# Recognising a mixed surface on a BrnT family toxin

The site considered here, on a BrnT family toxin from Desulfovibrionaceae, places aromatic and aliphatic side chains beside aspartates, glutamines and exposed backbone. A binder has to cover the oily groups while leaving the polar ones either in water or paired with hydrogen-bond partners.

Target sequence: MRFEFDTNKSHANRTKHGIDFIEIQALWDDPDLLVIPAKTEDEPRFLAIGRIAGKHWSVVITFRGQAVRIISARRSRKNEVLLYEG

Starting nanobody (VHH): QVQLVESGGGVVQPGRSLRLSCAASGSTDLVFTMGWYRQAPGKQRELVASILTSTDGTNYADSVKGRFTISRDNSKNTMYLQMNSLKPEDTAVYYCYARGYTFLSPAIVLIVKYWGQGTQVTVSS

In silico complex, binder last:
């Protein structure tokens, strides 16, 4: 599996949220990674919720053929942490 | 579907080395993690090492750090575990595993774990 993303959006995400789209890929090493449907207008989108070094992150993704496209990444909200933890 | 086949297990003396292999086949394009678990008799299955298919980023259990090395050959869909300085406590069945996506519909995705059959590693004099 490979990731794809807009480089300018990745840089902007680091400035705004403290993580870029290369760094966020470590979320996929989380054995408890949760993926749920997300709000969408045309193509299906999903919210990936997981942990990196004890911190919870939420990532908006879509699937483009065999690639996962990263749309945005931020710290998880309280309700997203509750879904992740059960 | 993903199929995993382990090889390379056996009986060795303490301090020796073994190299485990795991060949992956099927719908491997959506696999995002591969790794090794082990299970000794009467114990819980434990993570030994894992590798991300996107970055080749690795993770190791504390008990094997500095002795074991996980690697991948992308061209052959094969993962390896080099096990050096083996100890009797490394005796276990070693399982290859993978995690990947599968789709129930265009709007519903699941994370699925795949397991190999296991290969026995025995470290004894």
């Amino acid at each position: 599996m490979r990731f794809e993303f807009d480089t300018n959006k990745s840089h902007a995400n680091r400035t705004k949220h403290g993580i870029d789209f290369i760094e966020i890929q470590a979320l996929w090493d989380d054995p408890d990674l949760l993926v749920i449907p997300a709000k969408t207008e045309d193509e299906p989108r999903f919210l990936a919720i997981g942990r990196i070094a004890g911190k919870h992150w939420s990532v908006v993704i879509t699937f483009r053929g065999q690639a996962v496209r990263i749309i945005s990444a931020r710290r998880s909200r309280k309700n997203e942490v509750l879904l992740y933890e059960g | 579907q993903v199929q995993l086949v382990e090889s390379g297990g056996g009986v060795v003396q303490p301090g020796r080395s073994l190299r485990l292999s795991c060949a992956a086949s099927g719908s491997t394009d959506l696999v995002f993690t591969m790794g090794w678990y082990r299970q000794a008799p009467g114990k819980q299955r434990e993570l030994v090492a894992s590798i991300l298919t996107s970055t080749d980023g690795t993770n190791y259990a504390d008990s094997v750090k500095g002795r074991f090395t996980i690697s991948r050959d992308n061209s052959k869909n094969t993962m390896y575990l080099q096990m050096n300085s083996l100890k009797p406590e490394d005796t276990a069945v070693y399982y290859c595993y993978a995690r990947g996506y599968t789709f129930l519909s265009p709007a519903i995705v699941l994370i699925v774990k795949y397991w190999g059959q296991g290969t026995q590693v025995t470290v004894s004099s």

All structures and binding outcomes here are computed, and none has been tested by experiment. Residues are numbered sequentially along each chain, without an antibody numbering scheme. Each variant edits the baseline, meaning the best nanobody so far.

## CDR1 and CDR2 beside the target helix

The first edit, T33->S in CDR1, trims a threonine that hydrogen-bonds to the backbone of target W28. Predicted binding is about the same, and the baseline stands. The serine makes no lasting contact, which suggests that the original bond contributes little.

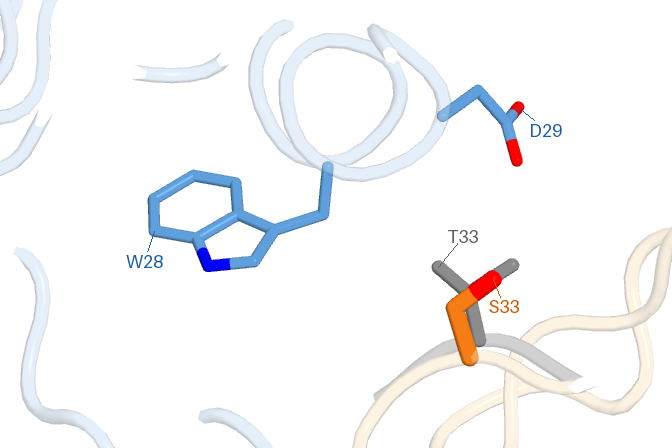
T33->S beside target W28 and D29, with the old side chain gray, the new one orange and target residues blue. The close-ups each come from a single predicted structure, whose polar contacts are dashed; the text counts only contacts that most of the models share.

In CDR2, S54->R replaces a small residue resting against target F3. The variant comes out behind in the prediction and is set aside. It cannot be placed reliably on the target; one possibility is that a long, charged side chain lacks room here.

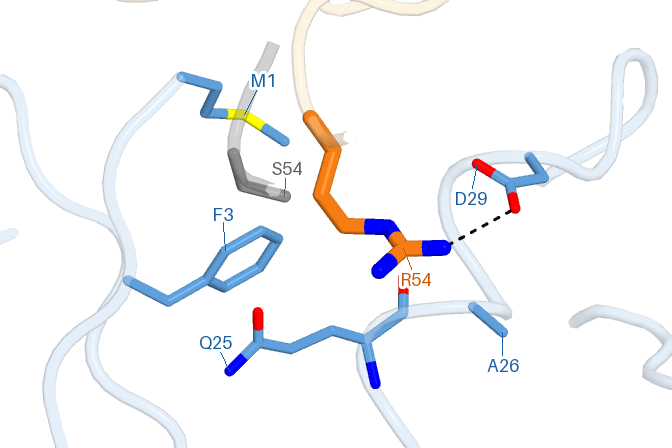
S54->R with target M1, F3, Q25, A26 and D29.

## The nonpolar patch

V109->A shortens a CDR3 valine that lies against target F46 and F63. The prediction is essentially level, so valine stays. Alanine still reaches both rings, and binder Y101 gains contact with target V35, so the valine's branches appear dispensable.

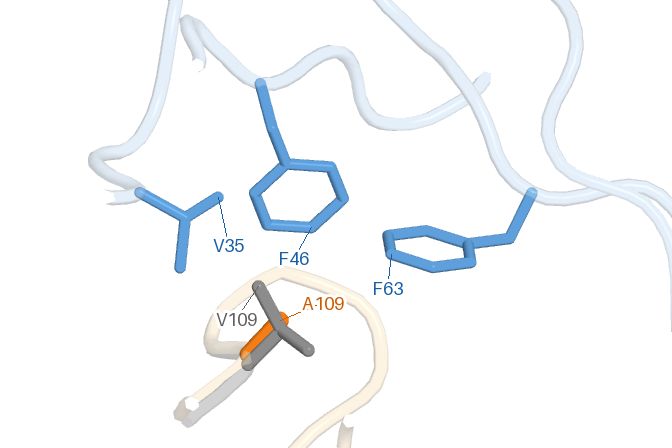
V109->A with target V35, F46 and F63.

F103->A removes a CDR3 ring that meets target F63. This variant is expected to be a far weaker binder and is dropped. No dependable bound structure emerges, but the size of the loss suggests that contact between the two rings helps anchor the loop.

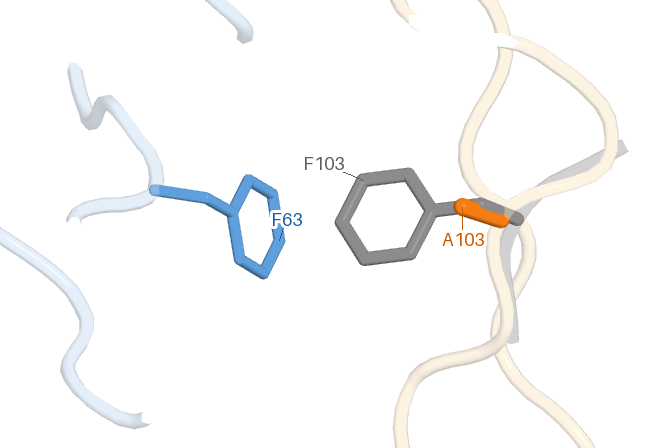
F103->A with target F63.

In CDR1, F32->M replaces a ring lodged among target M1, W28 and L33. Predicted binding is weaker, and phenylalanine remains. The new contacts are uncertain. Methionine is also hydrophobic, but its flexible chain probably fills this space less well than a flat, rigid ring.

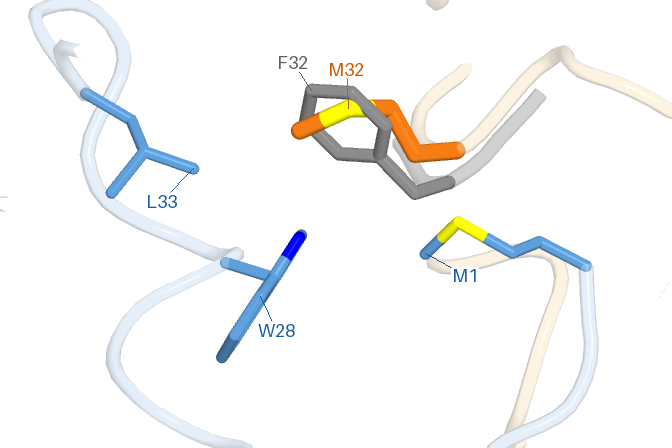
F32->M with target M1, W28 and L33.

## CDR3 near target P44 and F46

One variant combines T33->E, P106->I and I108->T. The threonine bonds to the backbone of target W28, while in CDR3 the proline grazes target P44 and F46 and the isoleucine grazes F46. The combination is predicted to bind worse and is discarded. Its placement is unresolved. A glutamate near target D29 could be repelled, although no single edit can be blamed.

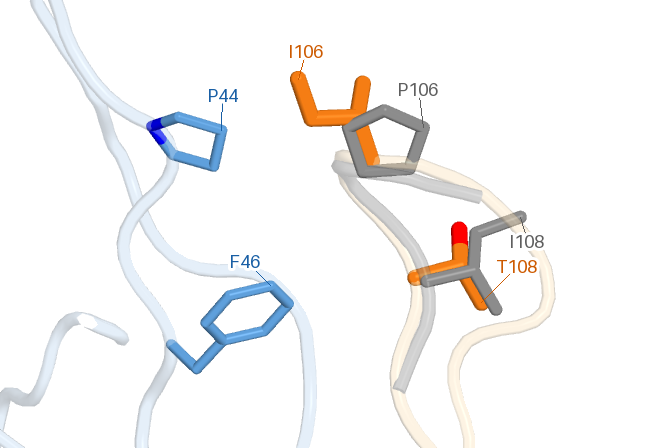
P106->I and I108->T with target P44 and F46.

Taken alone, P106->F puts a large ring where proline only skims target P44 and F46. Predicted binding hardly moves, leaving the baseline unchanged. Phenylalanine does settle against P44, but the added contact apparently brings no net benefit.

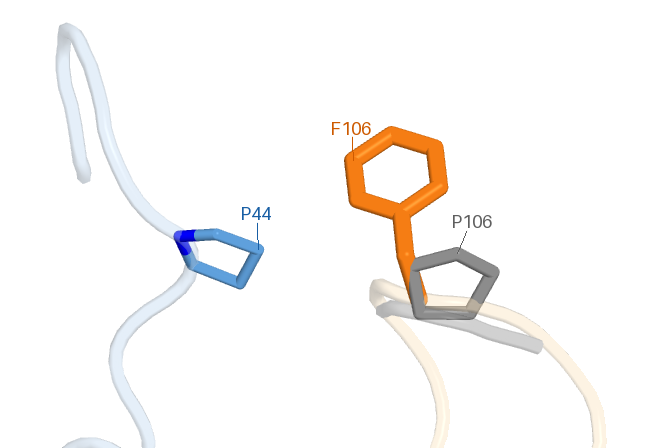
P106->F with target P44.

P106->L gives the same lightly engaged position an aliphatic side chain. This variant ties with the baseline in the prediction and is not adopted. Like proline, leucine only brushes target P44 and F46, consistent with a tolerant position at the rim.

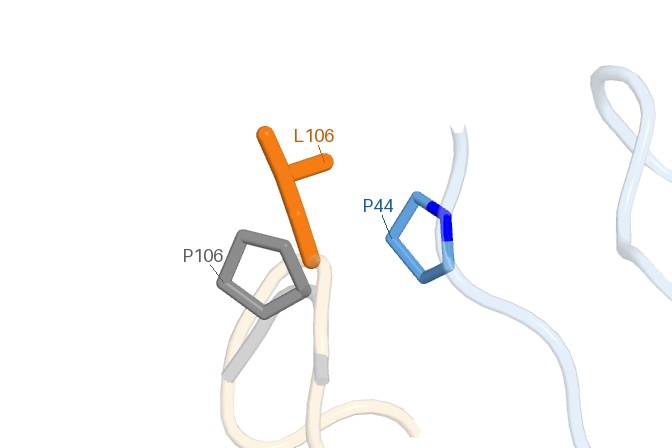
P106->L with target P44.

V109->P places a cyclic residue where valine meets target F46 and F63. The variant comes out ahead in the prediction and becomes the baseline. Proline keeps both contacts, and binder S54 gains a hydrogen bond to target Q25, while binder F32 loses target L33 and binder I111 loses target V35. Since valine, alanine and proline all reach the same rings, the advantage may come from proline restricting the loop's backbone to a suitable shape.

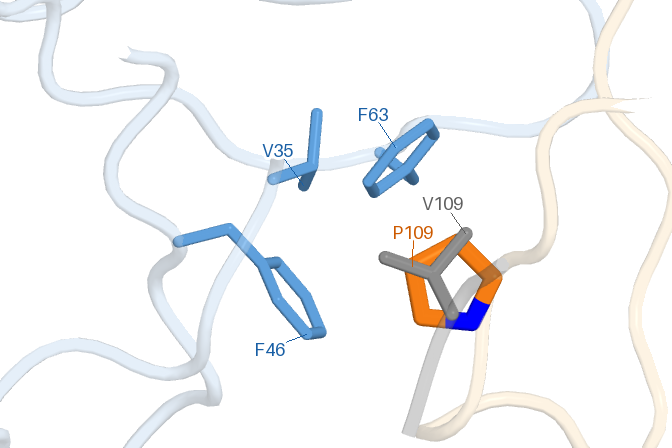
V109->P with target V35, F46 and F63.

## Around target W28 and the amino terminus

On the baseline carrying P109, F32->M replaces a ring that now touches target M1 and W28. Predicted binding is much weaker, so the edit is rejected. The model offers no trustworthy arrangement for the complex. A loss in both backgrounds suggests that this position needs the ring's shape as well as its hydrophobicity.

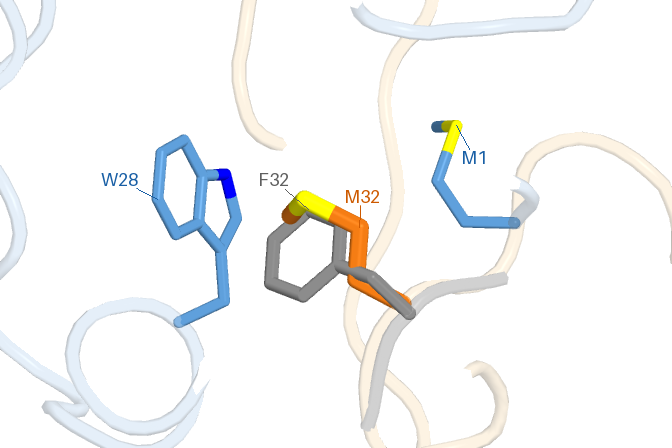
F32->M with target M1 and W28.

L30->E, R99->E and K113->N are made together. In the baseline, the CDR1 leucine leans on target Q66. The CDR3 arginine hydrogen-bonds to the backbone of target W28 and D30 and lies against P31, which the lysine just reaches. The variant falls far behind in the prediction and is not kept. Its contacts cannot be assigned with confidence. All three edits make the binder more negative near an acidic stretch, and glutamate cannot replace arginine as a hydrogen-bond donor, so either effect could contribute.

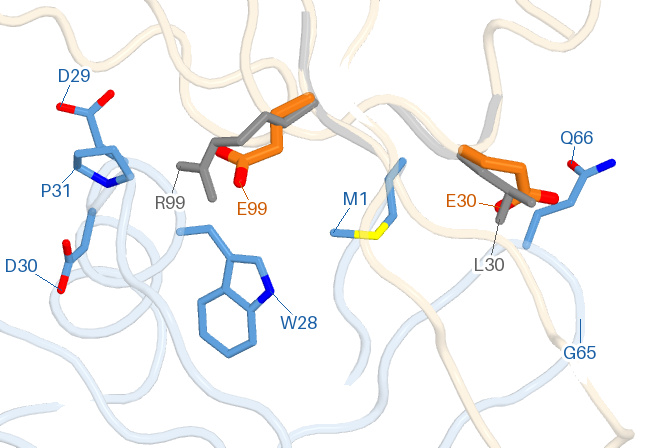
R99->E and L30->E, laid onto the earlier design's pose, with target residues including W28, D29, D30, P31 and Q66.

Another variant joins T33->S, Y101->F and L104->I. The threonine bonds to the backbone of target W28. In CDR3, the tyrosine contacts target M1 and F63 and hydrogen-bonds to W28, whereas the leucine has no regular partner. This variant is expected to be a stronger binder, and all three edits enter the baseline.

Binder F101 gives up the hydrogen bond but touches target V35 as well as M1 and F63. Binder S33 only skirts target W28 and D29, binder I104 stays unengaged, and binder L30 gains contact with target M1. Removing a hydroxyl from largely nonpolar surroundings is a plausible explanation, although that edit is never tested alone.

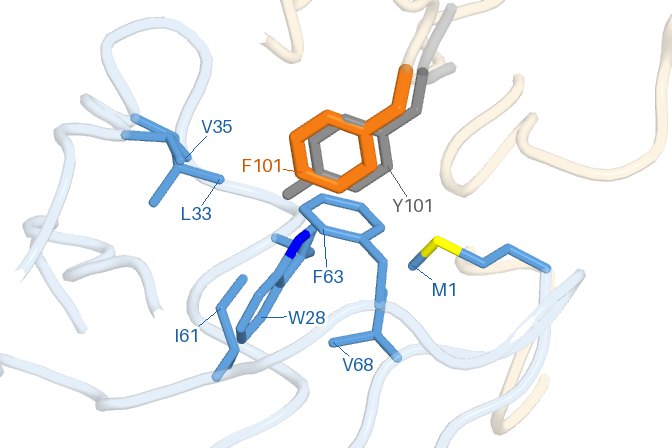
Y101->F with target M1, W28, L33, V35, I61, F63 and V68.

S54->L replaces the serine that now both touches target F3 and hydrogen-bonds to Q25. The variant is predicted to bind far worse, and serine stays. No reliable binding geometry is found. Leucine cannot make the side-chain bond, but arginine also fared poorly before that bond appeared, so excess bulk is the likelier common cause.

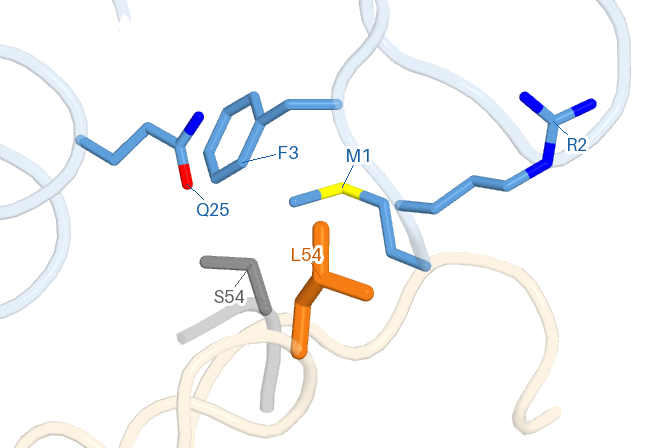
S54->L with target M1, R2, F3 and Q25.

## CDR3 across target P31 and F63

R99->L, F101->I and I111->M alter CDR3 together. The arginine bonds to the backbone of target W28 and D30 and touches P31, the phenylalanine covers target M1, V35 and F63, and the isoleucine meets target L33. Predicted binding is far weaker, and none of the edits is retained.

Binder L99 keeps target P31 but loses the backbone bonds, binder I101 keeps only target M1 and F63, and binder M111 spans target L33 and V35. Elsewhere, binder T53 loses a bond to the backbone of target M1, while binder S33, L52 and K113 gain contacts with target D29, A26 and P31, respectively. The lost bonds and ring probably outweigh these gains, though their shares cannot be separated.

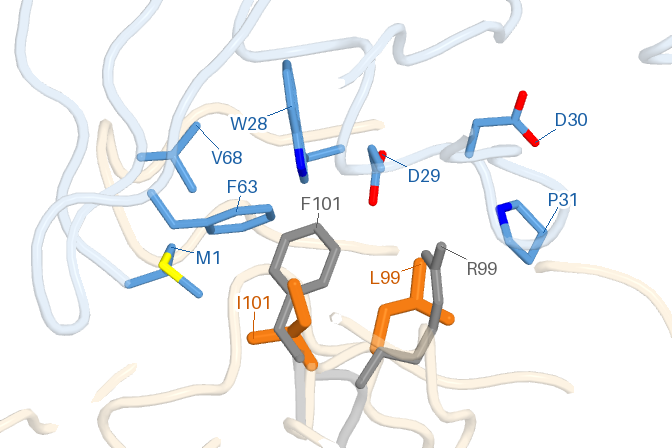
R99->L and F101->I with target residues including M1, W28, D30, P31 and F63.

K113->V exchanges a lysine in marginal contact with target P31 for a short, branched residue. The variant is predicted to bind better and becomes the baseline. Valine has no consistent contact with the target, although binder S33 gains a hydrogen bond to target D29. The local contacts do not explain the gain, which may reflect an indirect effect on loop shape.

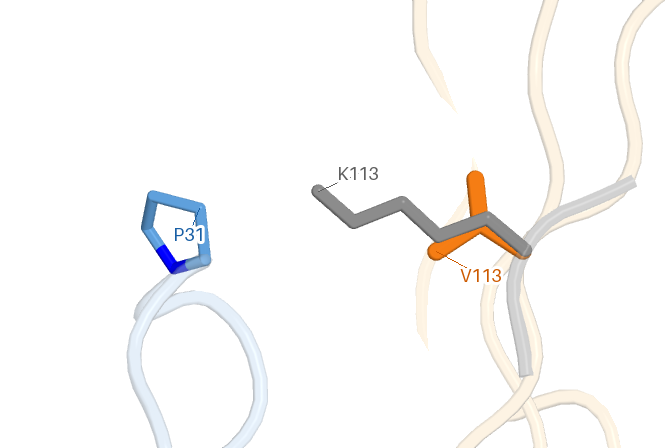
K113->V with target P31.

F103->Y adds a hydroxyl to the ring lying against target F63. The variant comes out behind in the prediction, so phenylalanine is kept. Tyrosine holds no stable contact with the target, perhaps because its hydroxyl is costly to bury. Together with the alanine result, this points to a need for both bulk and nonpolarity.

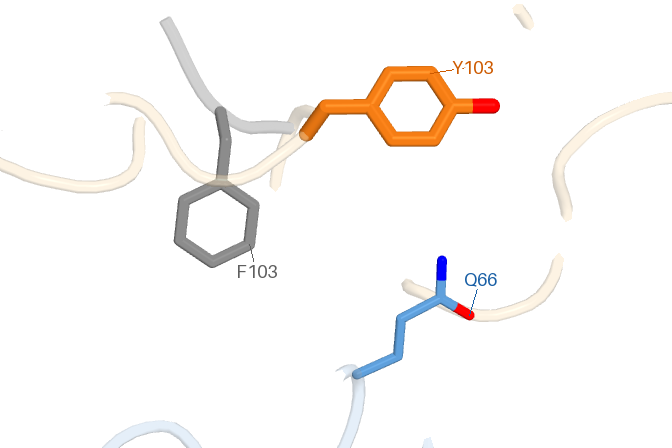
F103->Y with target Q66, the old binder laid onto the new pose.

## The assembled interface

The best design overall carries T33->S, Y101->F, L104->I, V109->P and K113->V, and its predicted binding is far stronger than that of the starting nanobody.

Final sequence: QVQLVESGGGVVQPGRSLRLSCAASGSTDLVFSMGWYRQAPGKQRELVASILTSTDGTNYADSVKGRFTISRDNSKNTMYLQMNSLKPEDTAVYYCYARGFTFISPAIPLIVVYWGQGTQVTVSS

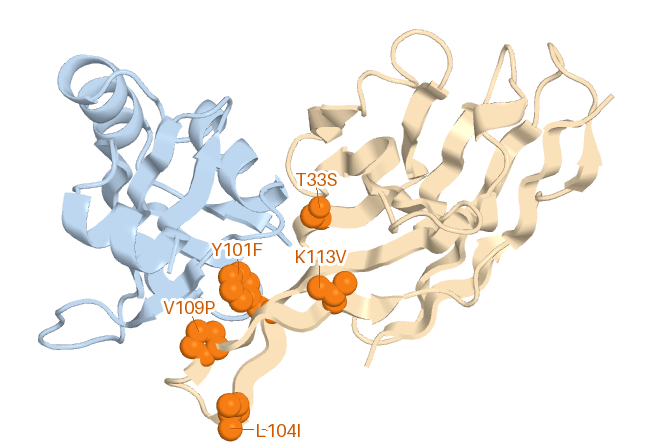
The final complex, with the target pale blue, the binder pale orange and side chains that differ from the start as orange spheres.

The predictions favor a binder that covers the target's hydrophobic patch with nonpolar rings. Binder F32 and F101 meet target M1 and W28, binder F101, F103 and P109 converge on target F63, and P109 also covers target F46. Polar groups secure the border: binder R99 bonds to the backbone of target W28 and D30, binder S33 and S50 to target D29, and the small binder S54 to target Q25. Binder D29, V31 and T53 hold the backbone of target M1.

Away from these contacts, the predictions prefer valine to lysine at binder position 113 and tolerate phenylalanine or leucine at 106. They disfavor bulk at 54, methionine at 32, and alanine or tyrosine at 103. On the less certain evidence of combined edits, they also favor keeping R99 and avoiding added negative charge near the target's aspartates.